User: Here is a 126-residue nanobody and its target, a FIST domain-containing protein from Novosphingobium, or possibly one domain of it.

Target: MMADTAQGKIIDAFKALFEADSDLSGIGIITDRSPDEAIADEEIPCIVISTEAWGFQNDFSQGQTRHELLINFEYIESSANVGIIGRKAQEVIAYMLAAIGSDPTLGGRLEDFDERDVAPPMDNGKSIGGSSLQGLCTFYTPRRDHFTIVGVGGATF

Starting nanobody: QVQLQESGGGLVAAGGSLRLSCAASGNIYDFNNMGWYRQAPGKERELVASITSFGRTAYADSVKGRFTISRDNAKNTVYLAMASLKPEDTAVYYCAASRRWIGFYFRYNPDAMQYWGQGTQVTVSS

Folding the sequences together gives this model.
Amino acid sequence: MMADTAQGKIIDAFKALFEADSDLSGIGIITDRSPDEAIADEEIPCIVISTEAWGFQNDFSQGQTRHELLINFEYIESSANVGIIGRKAQEVIAYMLAAIGSDPTLGGRLEDFDERDVAPPMDNGKSIGGSSLQGLCTFYTPRRDHFTIVGVGGATF
Amino acid sequence: QVQLQESGGGLVAAGGSLRLSCAASGNIYDFNNMGWYRQAPGKERELVASITSFGRTAYADSVKGRFTISRDNAKNTVYLAMASLKPEDTAVYYCAASRRWIGFYFRYNPDAMQYWGQGTQVTVSS
Repeated sequence: MMADTAQGKIIDAFKALFEADSDLSGIGIITDRSPDEAIADEEIPCIVISTEAWGFQNDFSQGQTRHELLINFEYIESSANVGIIGRKAQEVIAYMLAAIGSDPTLGGRLEDFDERDVAPPMDNGKSIGGSSLQGLCTFYTPRRDHFTIVGVGGATF
Repeated sequence: QVQLQESGGGLVAAGGSLRLSCAASGNIYDFNNMGWYRQAPGKERELVASITSFGRTAYADSVKGRFTISRDNAKNTVYLAMASLKPEDTAVYYCAASRRWIGFYFRYNPDAMQYWGQGTQVTVSS
């Protein structure tokens, strides 16, 4: 097991949040997949969590770094019927948003989570369909320490 | 109104190289996804390579390691560098773009793209 960076801790916290959610029951949560790697049939249905972009800015006054992490959540389901996938894919987006809404700071790790975009239900022209959610996470680390999250109220993670 | 114009196609011997360009008339920052697709006679249009506005790329297995997609936002242009070309790469190559963000697993479907160029022919002779 590699050491958990602050970014990895945030991704793992989303995984735990979704795995604990009863409305997302039966949907596997995948967090360590290259964008070029295929999803195996036995992994479907799933939500793949990945990082789209990461930026940061040092805060001179606090000895901290403010991070902005753009995260993708991609729901993947097998389909022979696009219409059925469309309704289910919309429901899964709503369930992910509700789960995030139940703990939008991930137990105090995030200053903010800002849902930015939703890709509507679609298929890949072959055997899978689904939908996607993208959101921006804002969080802090100590300056030059990207393994520790400085959370709400001064808690560390 | 978005327009995409491909250039750089042509005839090349097997093992050769080509560089395709796609100039966009719109603000390229508005496109969350851009890519190259190709269609050989009698076949379906297929993804060759894609790139997000943040520079994340994906490639079809058949071109991985030989082709490189890149994006120059200042020039409003996306490129496809093609090396070690094979006769099987012969196709019309299309530039495509979408303003809407498209998840990585769904960009293989050409119907996800909103805008298409006219295509440029690439012919690889043995």

How does the starting design sit?

Expert: The structures and binding effects here are inferred by computation, not observed. Numbering is sequential along each chain, rather than by an antibody scheme.

The binder's CDR3 supplies most of the contact. Its Trp101, Phe104, Tyr105 and Phe106 spread over the target's strands and nearby loops, while its Asn109 and Ala112 meet the target loop around Asp123. In CDR2, Thr52, Phe54 and Arg56 gather around the target's Glu52. The framework's Lys64 forms a salt bridge with the target's Asp36.

User: Evaluate the binder mutation arginine 107 to valine: better binder, worse binder, or equivalent?

Expert: A better binder, by prediction. Neither side chain keeps a steady contact with the target, so the contacts do not explain the gain. A beta-branched valine might help set the shape of CDR3. This variant becomes the reference, the best design so far, on which the next mutation is made.

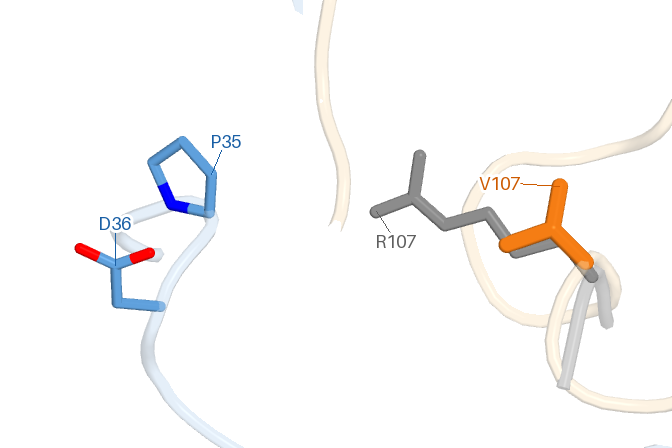
Arginine 107 to valine near the target's Pro35 and Asp36, with the old side chain gray, the new one orange and target residues blue. Each close-up shows one of several predicted models, with close polar atoms joined by dashes; some don't hold up in repeat predictions, and the text doesn't count them.

User: Describe how the arginine 56 to glutamate variant binds compared with the reference.

Expert: It is predicted to bind far more weakly. In the reference, the binder's Arg56 hydrogen-bonds to the target's Ser50 and lies against the target's Glu52, forming a salt bridge. With glutamate, no reliable bound arrangement emerges, probably because two negative charges would face each other. Arg56 stays.

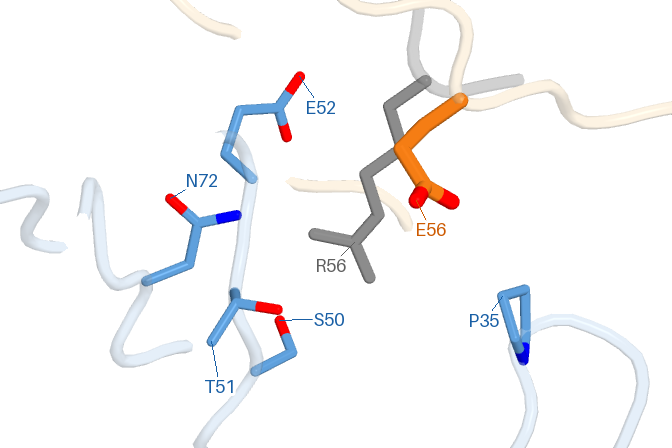
Arginine 56 to glutamate, with the target's Ser50, Thr51 and Glu52.

User: Does tyrosine 108 to arginine strengthen the binder's hold?

Expert: No, predicted binding stays roughly where it was. The binder's Tyr108 only grazes the target's Asn124, and arginine finds no lasting partner, so there seems to be little at stake here. The reference keeps its tyrosine.

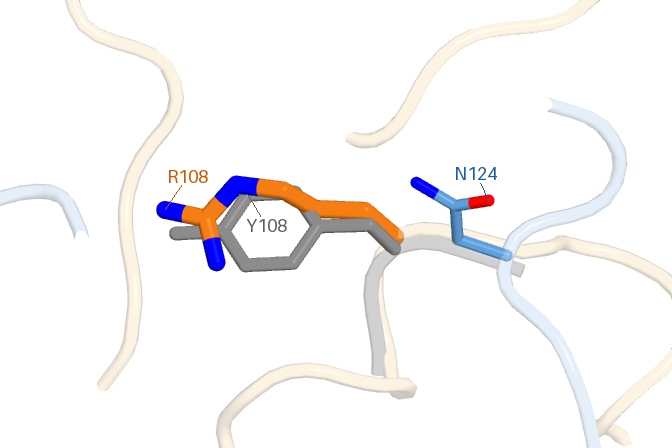
Tyrosine 108 to arginine, beside the target's Asn124.

User: In the model, does tyrosine 105 to leucine tighten or loosen the complex?

Expert: It loosens the modelled complex greatly. The binder's Tyr105 rests on the target's Ile39, Val48, Glu74 and Ile76, a largely hydrophobic patch, whereas the leucine variant cannot be placed with confidence. Leucine is hydrophobic too, but presumably lacks the reach and flat face to cover this surface. Tyr105 is retained.

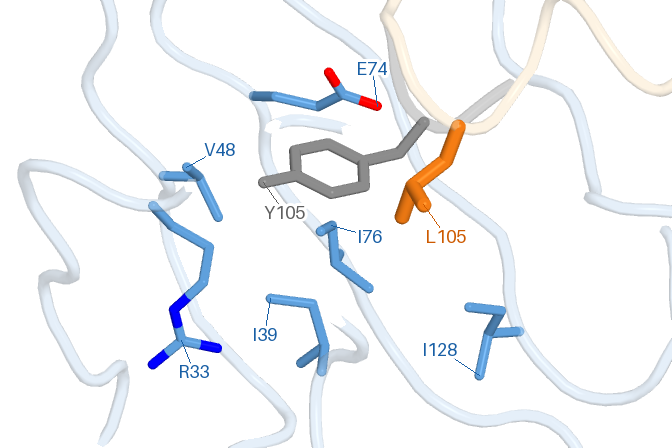
Tyrosine 105 to leucine, among the target's Ile39, Val48, Glu74 and Ile76.

User: Is phenylalanine 54 to leucine a better, worse or equivalent binder?

Expert: Worse, according to the prediction. The binder's Phe54 packs against the target's Glu52, Ala53 and Leu70, while leucine only brushes them. It appears to give up the ring's packing without offering anything in exchange, and the mutation is dropped.

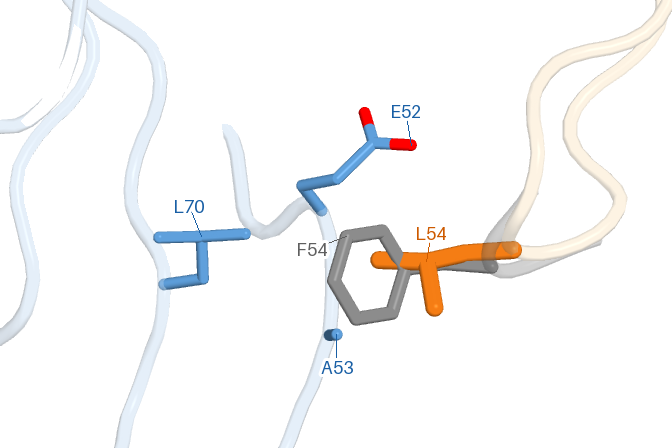
Phenylalanine 54 to leucine, with the target's Glu52, Ala53 and Leu70.

User: How does the tyrosine 105 to phenylalanine variant compare with the reference?

Expert: It is expected to bind more weakly. Phenylalanine covers the same target residues, Ile39, Val48, Glu74 and Ile76. The variant even adds a backbone hydrogen bond to Glu74, and another from the binder's Arg56 to the backbone of the target's Thr51. These contacts do not account for the loss, though tyrosine's hydroxyl evidently contributes something. The ring alone seems to serve better than leucine, but Tyr105 stays.

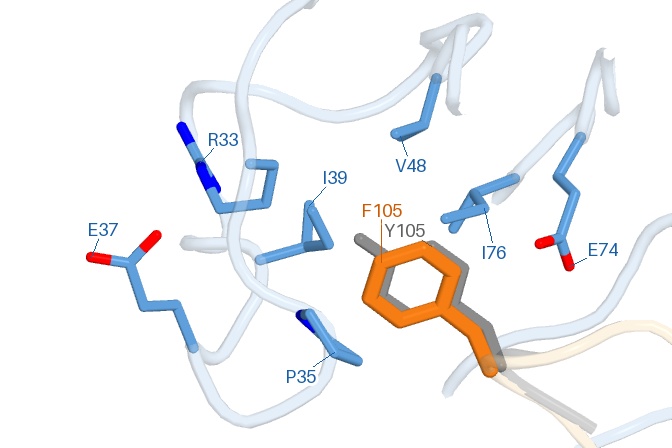
Tyrosine 105 to phenylalanine, with the target's Ile39, Val48, Glu74 and Ile76.

User: Does methionine 113 to tyrosine strengthen binding?

Expert: Yes, it strengthens predicted binding. Neither residue makes steady contact with the target, and elsewhere the binder's Lys64 stops packing against the target's Asp36, so the benefit has no visible source at the interface. Tyrosine may support CDR3 from within the nanobody. This variant, carrying Val107 and Tyr113, becomes the reference.

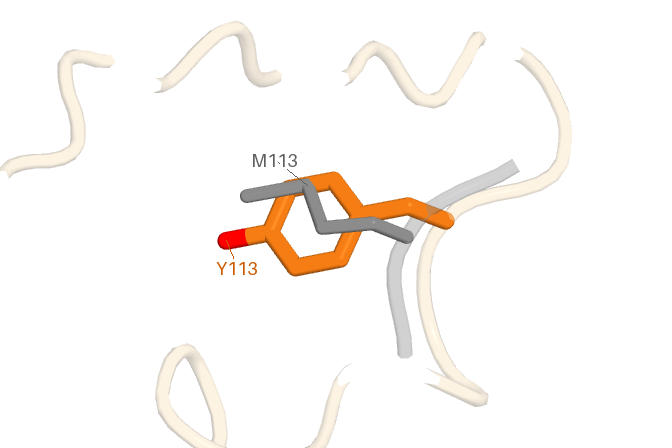
Methionine 113 to tyrosine, with no target residue close enough to be drawn.

User: Does phenylalanine 104 to alanine tighten or loosen the modelled complex?

Expert: It loosens the modelled complex. Like the binder's Phe104, alanine touches the target's Pro35 and makes a backbone hydrogen bond to the target's Glu74, but a methyl group offers much less surface than a ring.

The surroundings shift too. The binder's Tyr105 now reaches Pro35, its Phe106 loses the target's Ile128, and its Lys64 trades the salt bridge with the target's Asp36 for simple packing. The ring probably helps seat its neighbours, and it is kept.

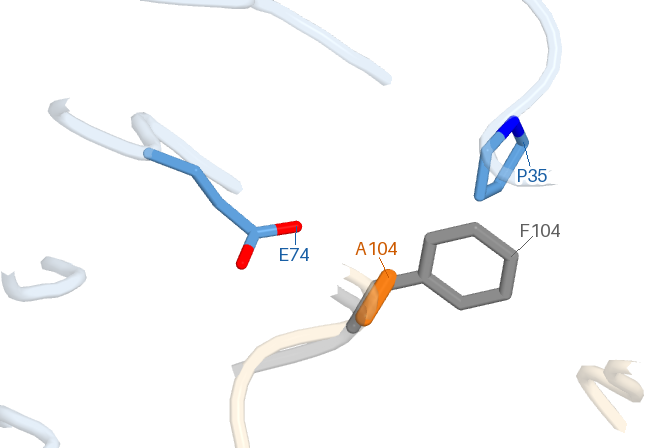
Phenylalanine 104 to alanine, with the target's Pro35 and Glu74.

User: Evaluate threonine 52 to serine: better, worse or equivalent?

Expert: About equivalent in the prediction. Serine keeps the hydrogen bond that the binder's Thr52 makes to the target's Glu52, though it loses the packing there. Elsewhere, the binder's Trp101 picks up the target's Val118. The hydroxyl seems to matter more than the methyl group. With no clear gain, Thr52 remains.

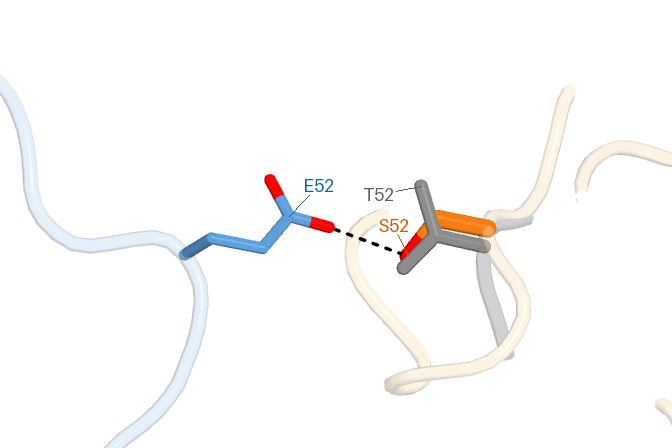
The binder's threonine 52 to serine, beside the target's Glu52.

User: Describe the binding of the phenylalanine 104 to aspartate variant against the reference.

Expert: It is computed to be far weaker. The binder's Phe104 lies on the target's Pro35, with its backbone bonded to the target's Glu74, but the aspartate variant has no dependable placement. Aspartate removes the ring, as alanine does, and also brings negative charge near Glu74, which may explain the larger loss. Phe104 stays.

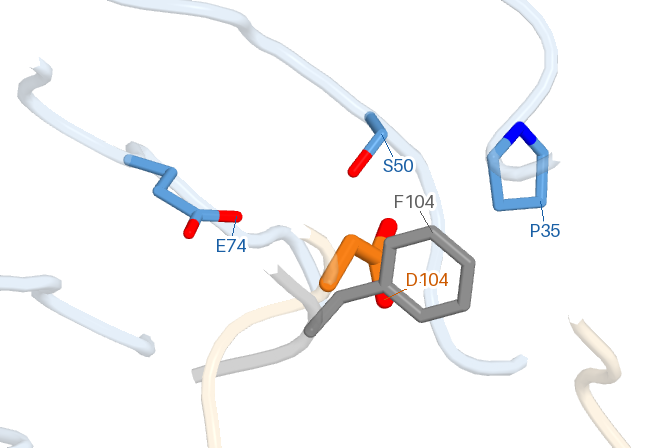
Phenylalanine 104 to aspartate, with the target's Pro35, Ser50 and Glu74.

User: Does arginine 56 to serine strengthen the hold on the target?

Expert: No, predicted binding is about the same. The binder gives up arginine's salt bridge and packing with the target's Glu52, along with its hydrogen bond to the target's Ser50, but serine forms its own hydrogen bond to Glu52. A neutral donor apparently suffices, which suggests that glutamate's problem here is mainly repulsion. The reference keeps Arg56.

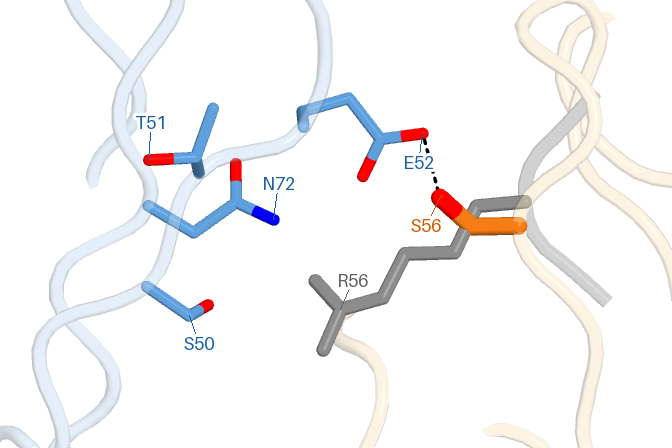
Arginine 56 to serine, with the target's Ser50, Thr51 and Glu52.

User: In the model, does threonine 52 to phenylalanine tighten or loosen the complex?

Expert: The modelled complex loosens. Phenylalanine cannot make threonine's hydrogen bond to the target's Glu52 and hardly meets that residue. The binder's Phe54 and Arg56 also stop packing against it. Since serine is tolerated, the position seems to suit a small hydroxyl side chain, while a ring crowds its neighbours away. The mutation is discarded.

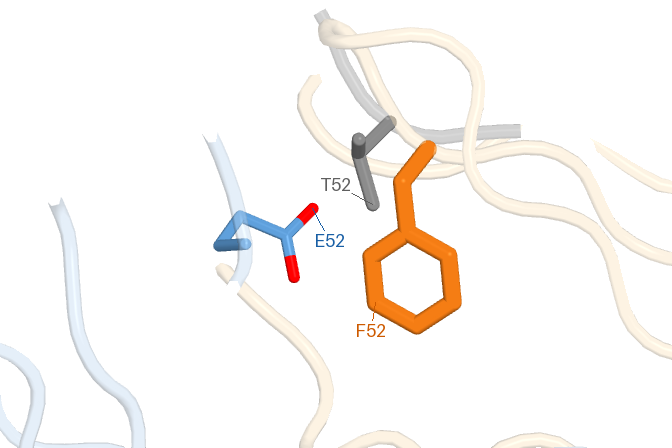
The binder's threonine 52 to phenylalanine, beside the target's Glu52.

User: Does glycine 103 to arginine make a better, worse or equivalent binder?

Expert: A far worse one, by prediction. The binder's Gly103 lightly touches the target's Glu74, Ala119 and Ser132, and with arginine the model finds no convincing complex. Although Glu74 could offer a charge partner, there is probably no room for a long side chain, or the loop needs a backbone shape that glycine allows. Gly103 is retained.

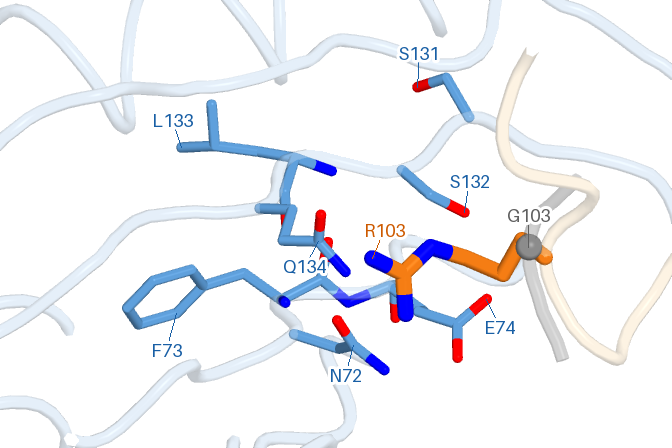
Glycine 103 to arginine, laid onto the reference's pose, with the target's Asn72, Glu74 and Ser132.

User: How does the tyrosine 105 to aspartate variant bind relative to the reference?

Expert: Far more weakly, the model predicts. The binder loses its ring against the target's Ile39, Val48, Glu74 and Ile76, and no trustworthy pose remains. A short, charged side chain is likely a poor match for hydrophobic residues flanked by a glutamate. As leucine also costs heavily, losing the ring may be reason enough. Tyr105 stays.

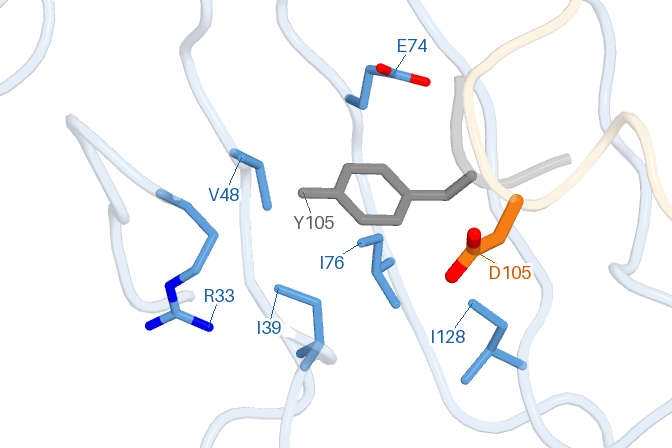
Tyrosine 105 to aspartate, laid onto the reference's pose, with the target's Ile39, Val48, Glu74 and Ile76.

User: Does phenylalanine 106 to arginine strengthen binding?

Expert: No, predicted binding gets much weaker. The binder's Phe106 nestles against the target's Met122, Asp123, Asn124, Ile128, Gly129 and Gly130, whereas the arginine variant's position is left uncertain. Glycines expose flat backbone that a ring can lie on, and a flexible, charged side chain probably cannot replace that fit, even near Asp123. Phe106 is kept.

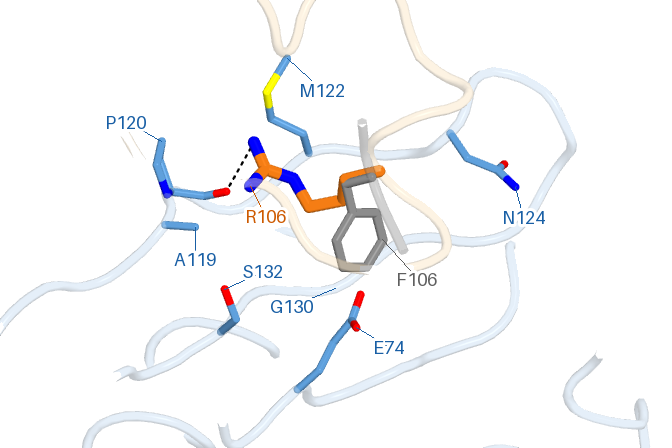
Phenylalanine 106 to arginine, with the target's Met122, Asn124 and Gly130.

User: Does phenylalanine 54 to serine tighten or loosen the complex in the model?

Expert: Neither; the modelled complex holds about as well. The binder loses its packing on the target's Glu52, Ala53 and Leu70, but serine hydrogen-bonds to Glu52. That bond plausibly compensates, whereas leucine neither packs well nor offers a donor. The reference retains Phe54.

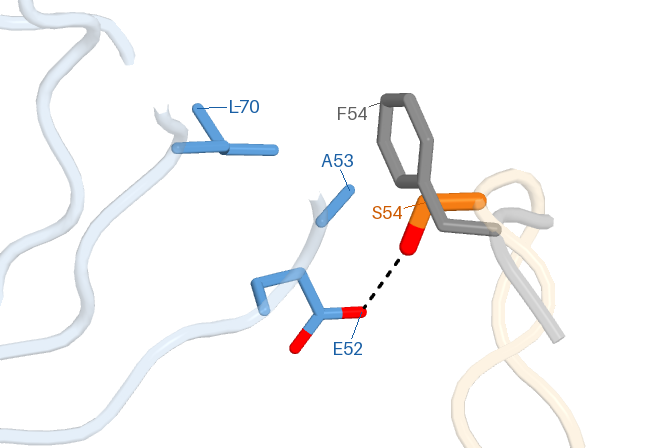
Phenylalanine 54 to serine, with the target's Glu52, Ala53 and Leu70.

User: Evaluate asparagine 32 to lysine: better binder, worse binder, or equivalent?

Expert: A better binder, as computed. The binder's Asn32, in CDR1, only skims the target's Asp117, while the longer, positively charged lysine forms a salt bridge with it. The binder's Trp101 also gains contact with the target's Val118. That contact appears with threonine 52 to serine too, without a clear benefit, so the salt bridge is the likelier cause. This variant becomes the reference.

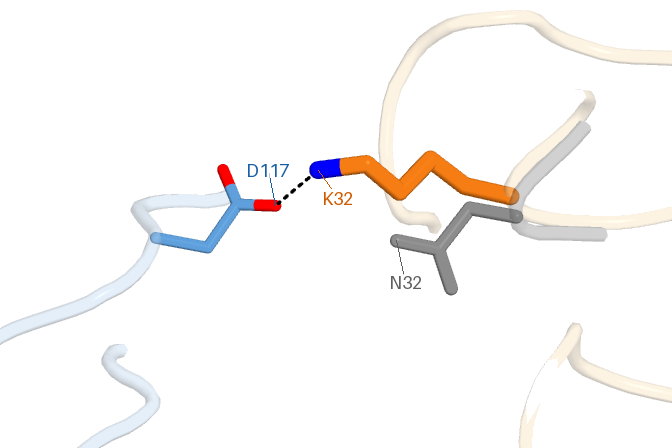
Asparagine 32 to lysine, beside the target's Asp117.

User: Which design is best overall?

Expert: The one combining arginine 107 to valine, methionine 113 to tyrosine and asparagine 32 to lysine. It is predicted to bind far better than the starting design, although the model is only moderately confident of the interface.

Final nanobody: QVQLQESGGGLVAAGGSLRLSCAASGNIYDFKNMGWYRQAPGKERELVASITSFGRTAYADSVKGRFTISRDNAKNTVYLAMASLKPEDTAVYYCAASRRWIGFYFVYNPDAYQYWGQGTQVTVSS

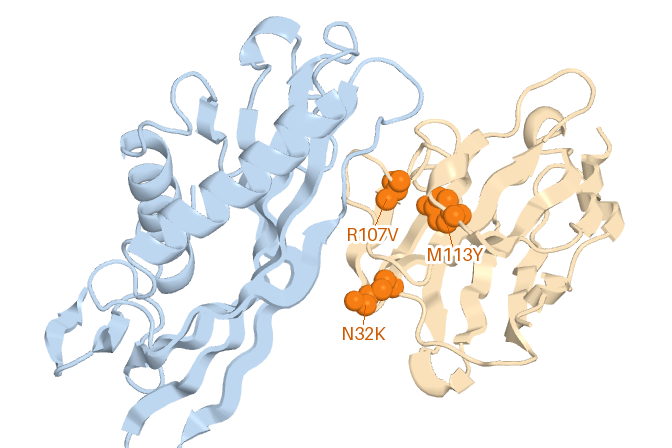
The whole final complex, with the target pale blue, the binder pale orange and side chains that differ from the start as orange spheres.

User: What does this target want from a binder?

Expert: The predictions favor an aromatic CDR3: Phe104 on the target's Pro35, Tyr105 on the patch formed by the target's Ile39, Val48 and Ile76, and Phe106 against the target's Met122 and glycine-rich stretch, with the binder's position 103 left as glycine. The binder's Trp101 also packs broadly, though no variant tests it.

Around that core, they favor partners for the target's acidic residues. Lysine at binder position 32 pairs with the target's Asp117. Facing the target's Glu52, the binder does well with threonine or serine at 52, phenylalanine or serine at 54, and arginine or serine at 56, with each serine tested only on its own. Val107 and Tyr113 in the binder are also favored, apparently indirectly.

The predictions argue against negative charge at binder positions 56, 104 and 105, arginine at 103 or 106, a bulky ring at 52, leucine at 54, and trimming the side chains of Phe104 or Tyr105.